The site considered here on glucose 1-dehydrogenase from Pseudomonadota poses a problem of mixed chemistry. Aromatic and aliphatic side chains on a helical stretch lie beside loops rich in arginine, lysine, asparagine and proline. A binder must cover the nonpolar surface while leaving the neighboring polar groups either water or a partner.

Target sequence: MSSEPLPRTPSFRLEGKRALITGAGRGIGLAAAVALADAGAHVTLAARTRTEIEAAAAAISAEGGHVAALQLDVMDSNAVERAIEAADAFDIFVNNAGTNRPKPFLDVTHDDFHAVMGLNVRAAFFAAQAVARKMVQAGRGGSIINISSQMGHVGAPNRTIYCASKWALEGLSKAMAAELGAHRIRVNTLGPTFIETPLARQFLANESFRAHVLSMIKLGRVGQVEDLMGAIVFLASDASALMTGSALLVDGGWTAT

Starting binder, 63 residues: SEEENKRAIKRLKEYLKELKDNPDDTESEGQEYAAYLIALLELDGIPKSTIRELYKIKNDFYA

All structures and outcomes below are computed predictions, plausible but unverified by experiment. Each mutant is made from, and compared with, the best design so far, called the incumbent.

## Tyr55 to Trp

Carrying Tyr55 to Trp, the binder is predicted to attach less firmly. On the binder's third helix, Tyr55 rests against target Lys103, Pro104 and Asn158 and hydrogen bonds to the asparagine. Tryptophan is bulkier and lacks the hydroxyl, either of which might matter, but the mutant cannot be placed reliably on the target. The starting design remains the incumbent.

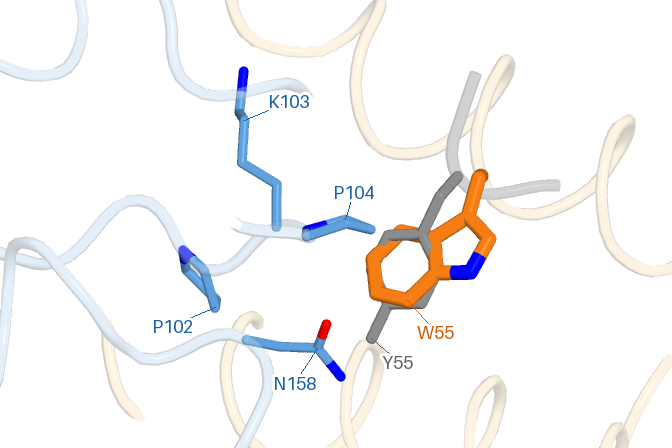
Tyr55 to Trp, with the old side chain gray, the new one orange, and target Pro102, Lys103, Pro104 and Asn158 blue. In every panel, a dashed line is a polar contact in that particular model; a bond that most other predictions lack is treated as absent in the text.

## Leu40 to Met

Leu40 to Met appears to improve predicted binding. From the binder's second helix, leucine touches target Phe203 and Asn206. Methionine keeps both contacts and adds Phe209, suggesting that a longer, flexible chain fits this aromatic patch more fully. Binder Asp44 also gains a hydrogen bond to target Asn206. This mutant becomes the incumbent.

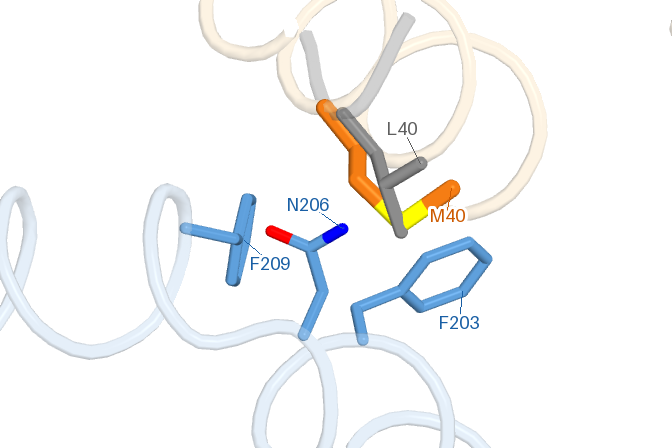
Leu40 to Met beside target Phe203, Asn206 and Phe209.

## Tyr15 to Ile and Tyr33 to Gln

In the modelled complex, the mutant with Tyr15 to Ile and Tyr33 to Gln binds far less favorably than the incumbent. Tyr15, on the binder's first helix, hydrogen bonds to target Gln202 and touches Phe203. Tyr33, on the second, hydrogen bonds to target Thr197 and covers Leu199 and Ala200. Removing both rings plausibly costs packing and polar contacts together, but no dependable bound structure emerges, and the two effects cannot be separated.

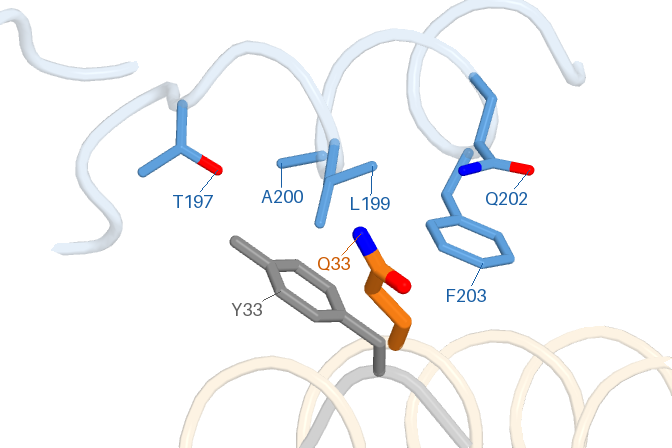
Tyr33 to Gln, overlaid on the incumbent's pose, with target Thr197, Leu199, Ala200, Gln202 and Phe203.

## Asp24 to Gln and Gln31 to Thr

Together, Asp24 to Gln and Gln31 to Thr are expected to leave a much weaker binder. In a binder loop, Asp24 makes a backbone hydrogen bond to target Arg26, while Gln31 on the second helix lies against target Arg101. Short, branched threonine may lose that contact or strain the helix, although the mutant's placement is uncertain and either substitution could be responsible.

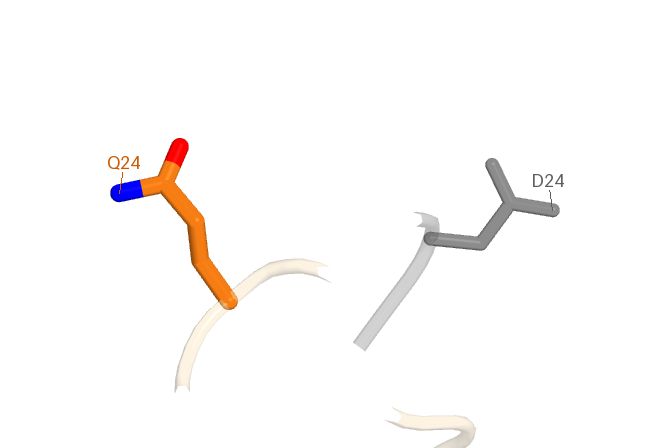
Asp24 to Gln, overlaid on the incumbent's pose, with no target residue near enough to draw.

## Gln31 to Arg

Relative to the incumbent, the Gln31 to Arg mutant is predicted to bind far worse. A neutral amide beside target Arg101 becomes a longer, positively charged group. Repulsion and crowding are both reasonable inferences, though there is no trustworthy pose against which to check them.

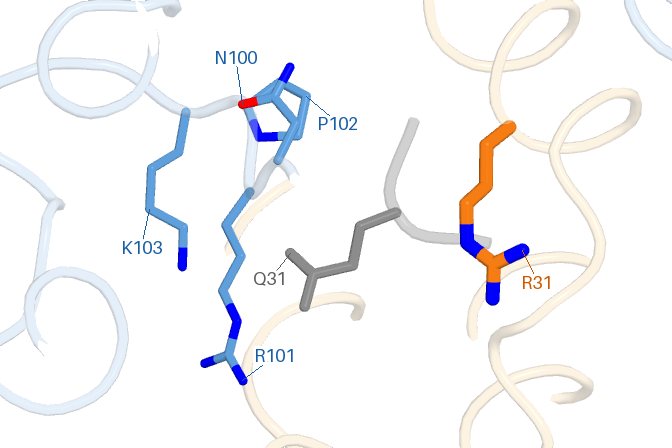
Gln31 to Arg, overlaid on the incumbent's pose, with target Asn100, Arg101, Pro102 and Lys103.

## Arg11 to Lys and Gln31 to Tyr

For the mutant with Arg11 to Lys and Gln31 to Tyr, computed binding deteriorates sharply. Arg11, on the binder's first helix, has no lasting target contact, and lysine preserves its charge. Suspicion therefore falls on the rigid ring introduced near target Arg101, but that substitution is not isolated and the new contacts are unresolved.

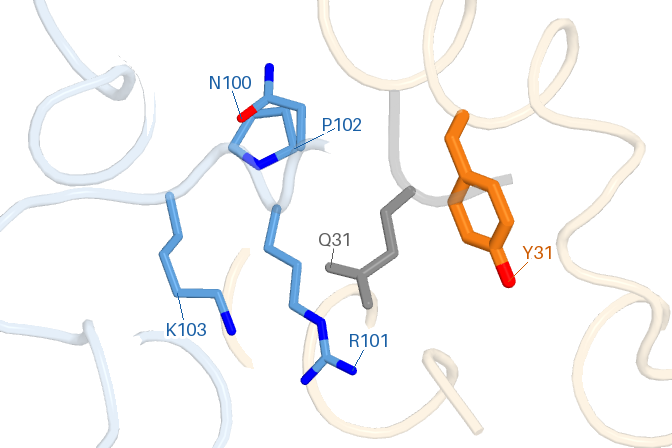
Gln31 to Tyr, overlaid on the incumbent's pose, with target Asn100 through Lys103.

## Leu43 to Gln

Carrying Leu43 to Gln, the binder is expected to attach far less firmly. Leucine on the second helix nestles against target Ser208, Phe209 and His212, whereas the mutant finds no clear binding position. An amide is costly to remove from water and probably suits this partly aromatic surface poorly.

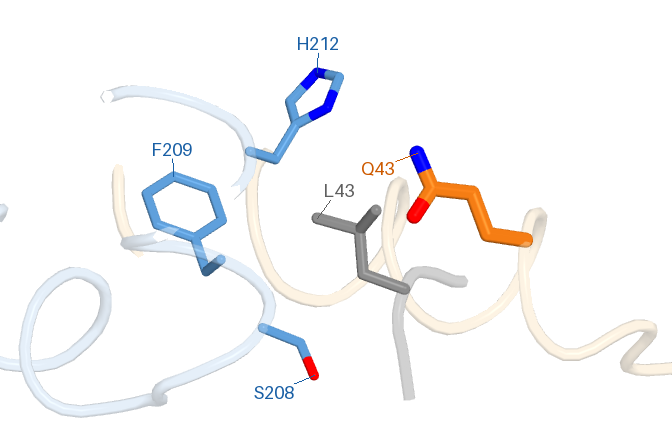
Leu43 to Gln, overlaid on the incumbent's pose, with target Ser208, Phe209 and His212.

## Tyr33 to Leu and Lys56 to Tyr

Combining Tyr33 to Leu with Lys56 to Tyr appears to impair predicted binding severely. Leucine keeps nonpolar character near target Leu199 and Ala200 but cannot reproduce tyrosine's hydrogen bond to Thr197. Lys56, on the binder's third helix, has no persistent target partner. Loss of binder Tyr33 is the likelier cause, though a double mutant of uncertain pose cannot establish this.

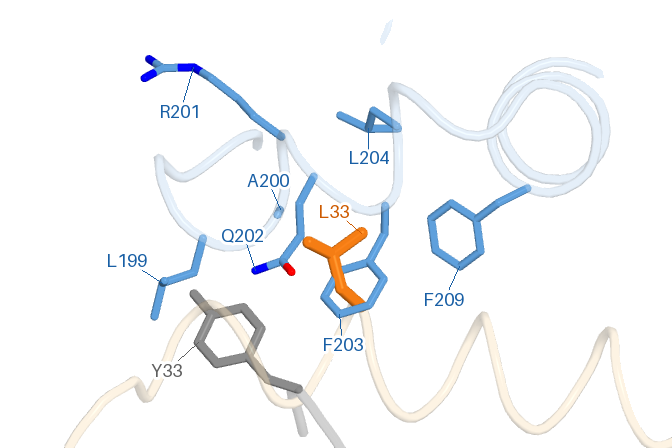
Tyr33 to Leu, overlaid on the incumbent's pose, with target residues including Leu199, Ala200 and Phe203.

## Asn59 to Asp

In the computed complex, the Asn59 to Asp mutant binds far less favorably than the incumbent. Asparagine on the third helix leans on target Lys103. Aspartate retains that contact and adds a salt bridge, while binder Glu32 loses its contact with target Pro102. These changes do not readily explain so large a decline, and they caution against judging a mutant by one new ion pair.

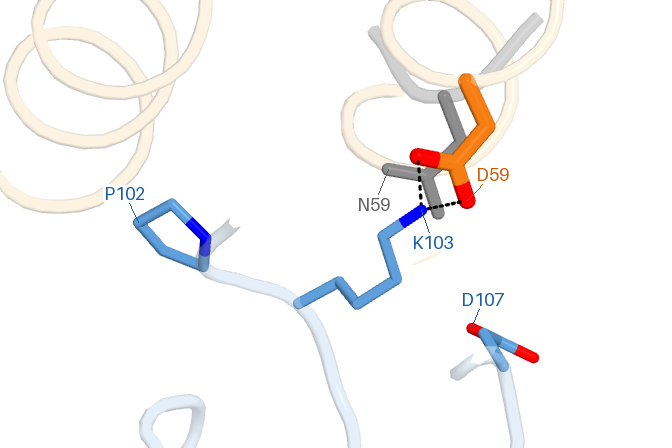
Asn59 to Asp beside target Pro102, Lys103 and Asp107.

## Gln31 to Trp

Gln31 to Trp is predicted to leave a much weaker binder. The largest side chain replaces glutamine beside target Arg101, and no reliable complex results. Since neutral tryptophan and charged arginine both fare badly, repulsion alone cannot explain this position, and size and shape probably matter.

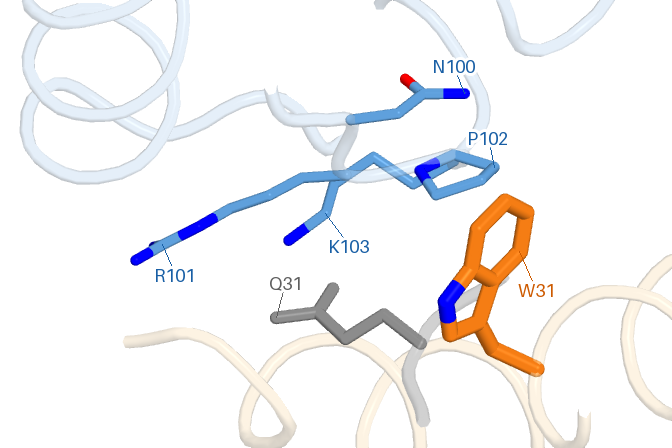
Gln31 to Trp, overlaid on the incumbent's pose, with target Asn100 through Lys103.

## Asp25 to Val

Relative to the incumbent, the Asp25 to Val mutant is expected to bind better. Both residues only graze target Leu199 from a binder loop, and binder Glu32 ceases to pack against target Asn100, so the contacts offer no clear explanation. Valine may simply be a more compatible neighbor for leucine than a carboxylate is. Val25 joins Met40 in the incumbent.

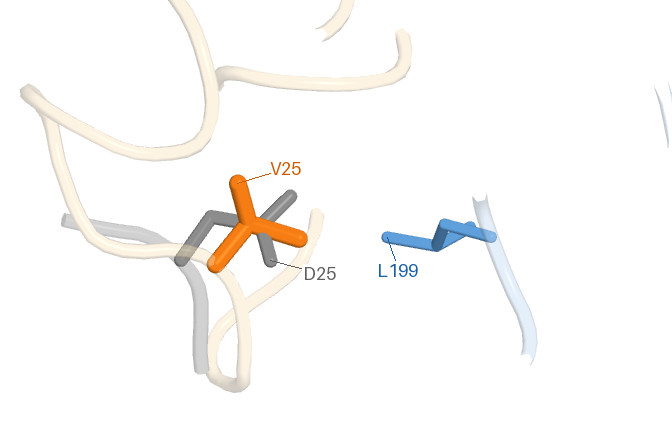
Asp25 to Val near target Leu199.

## Asn59 to Arg

For the Asn59 to Arg mutant, modelled binding deteriorates greatly. Arginine trades asparagine's packing against target Lys103 for a salt bridge to Asp107. Each charge tried here thus finds a partner yet fares poorly, perhaps because the pairing does not repay the cost of shedding water.

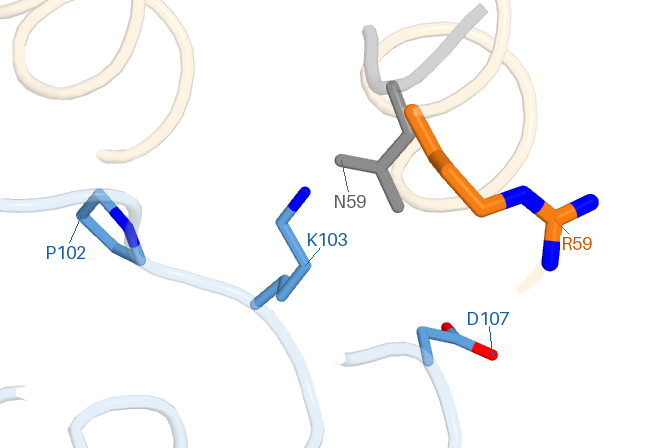
Asn59 to Arg beside target Pro102, Lys103 and Asp107.

## Leu43 to Pro

Carrying Leu43 to Pro, the binder is predicted to attach far less firmly. Proline merely brushes target Ser208 and gives up leucine's contacts with Phe209 and His212. Binder Asp44 also loses its hydrogen bond to target Asn206, possibly because proline distorts the helix. As with glutamine, the result suggests a need for nonpolar bulk.

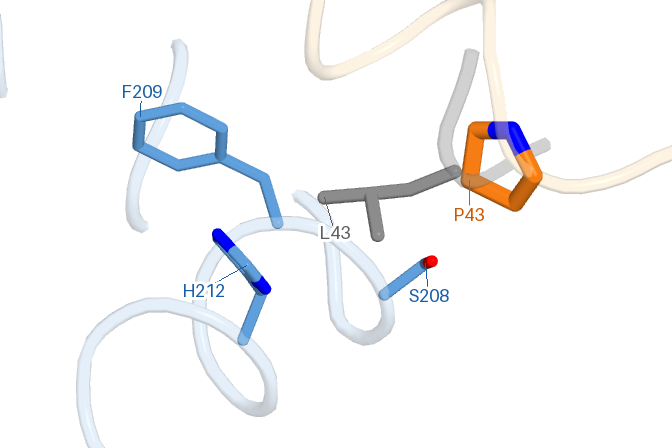
Leu43 to Pro beside target Ser208, Phe209 and His212.

## Ala39 to Glu and Tyr55 to Trp

Pairing Ala39 to Glu with Tyr55 to Trp appears to improve computed binding. Alanine on the second helix scarcely reaches target Phe209, whereas glutamate hydrogen bonds to Asn158 and forms a salt bridge with Arg159. Tryptophan loses tyrosine's hydrogen bond to target Asn158 but keeps its packing and adds Pro102. Elsewhere, binder Tyr33 now touches target Phe203, and binder Asn59 hydrogen bonds to target Asp107.

Trp55 alone is unfavorable in the starting design, so glutamate may compensate by giving target Asn158 a new partner. However, Glu39 is not tested alone, and the binder now also carries Met40 and Val25. The gain belongs to the pair, and both enter the incumbent.

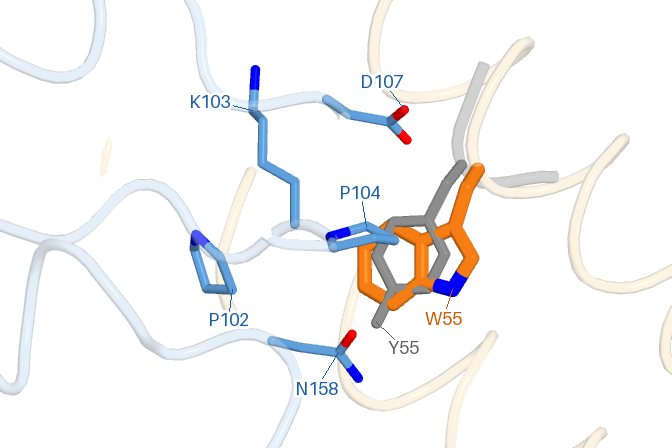
Tyr55 to Trp in the double mutant, with target Pro102, Lys103, Pro104, Asp107 and Asn158.

## Tyr15 to Phe and Asp44 to Glu

In the modelled complex, the mutant with Tyr15 to Phe and Asp44 to Glu binds about as favorably as the incumbent. Phenylalanine keeps the contact with target Phe203 and rests against Gln202 in place of hydrogen bonding to it. On the second helix, aspartate hydrogen bonds to target Asn206 and Ser208, and glutamate only to Asn206. The lost bonds seem dispensable or offset, and the incumbent stands.

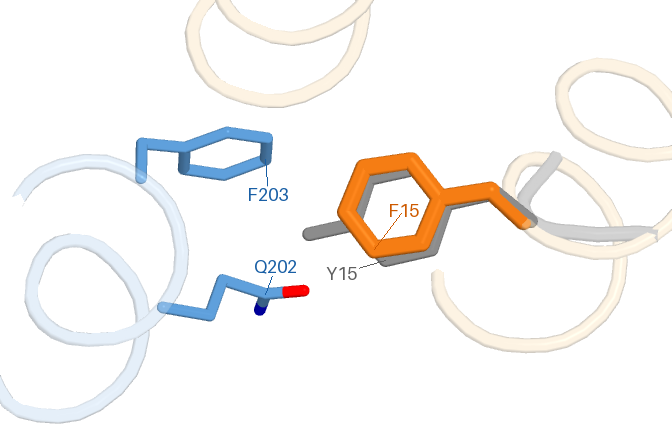
Tyr15 to Phe beside target Gln202 and Phe203.

## What the site favors

The best design carries Asp25 to Val, Ala39 to Glu, Leu40 to Met and Tyr55 to Trp, and is predicted to bind far better than the start.

Final sequence: SEEENKRAIKRLKEYLKELKDNPDVTESEGQEYAAYLIEMLELDGIPKSTIRELWKIKNDFYA

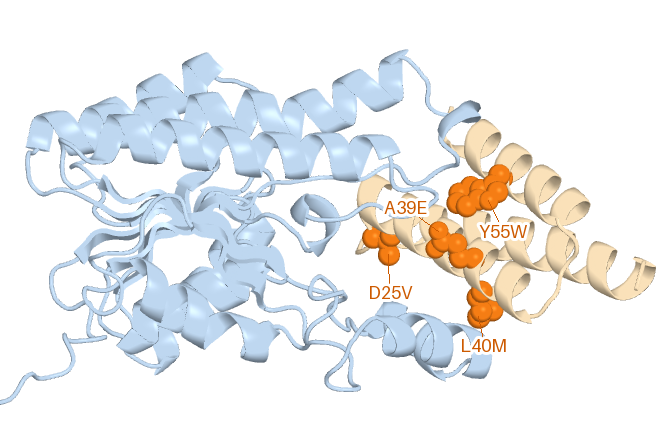
The final complex, with the target pale blue, the binder pale orange, and side chains that differ from the start as orange spheres.

The predictions favor a second helix that covers the target's nonpolar patch, around Phe203 and Phe209, with Tyr33, Tyr36, Leu37, a flexible Met40 and a bulky Leu43. Of these, Tyr36 and Leu37 are supported by their contacts alone. An aromatic ring at binder position 15 borders the patch, apparently without needing its hydroxyl, and valine is preferred to aspartate at 25.

Facing the target's loops, the predictions favor neutral amides at binder positions 31 and 59, and an acidic Glu39 near target Asn158 and Arg159 together with a broad Trp55 ring against the target's prolines. They disfavor large side chains at binder position 31, either charge at 59, glutamine or proline at 43 and, on the evidence of double mutants only, the loss of Tyr33.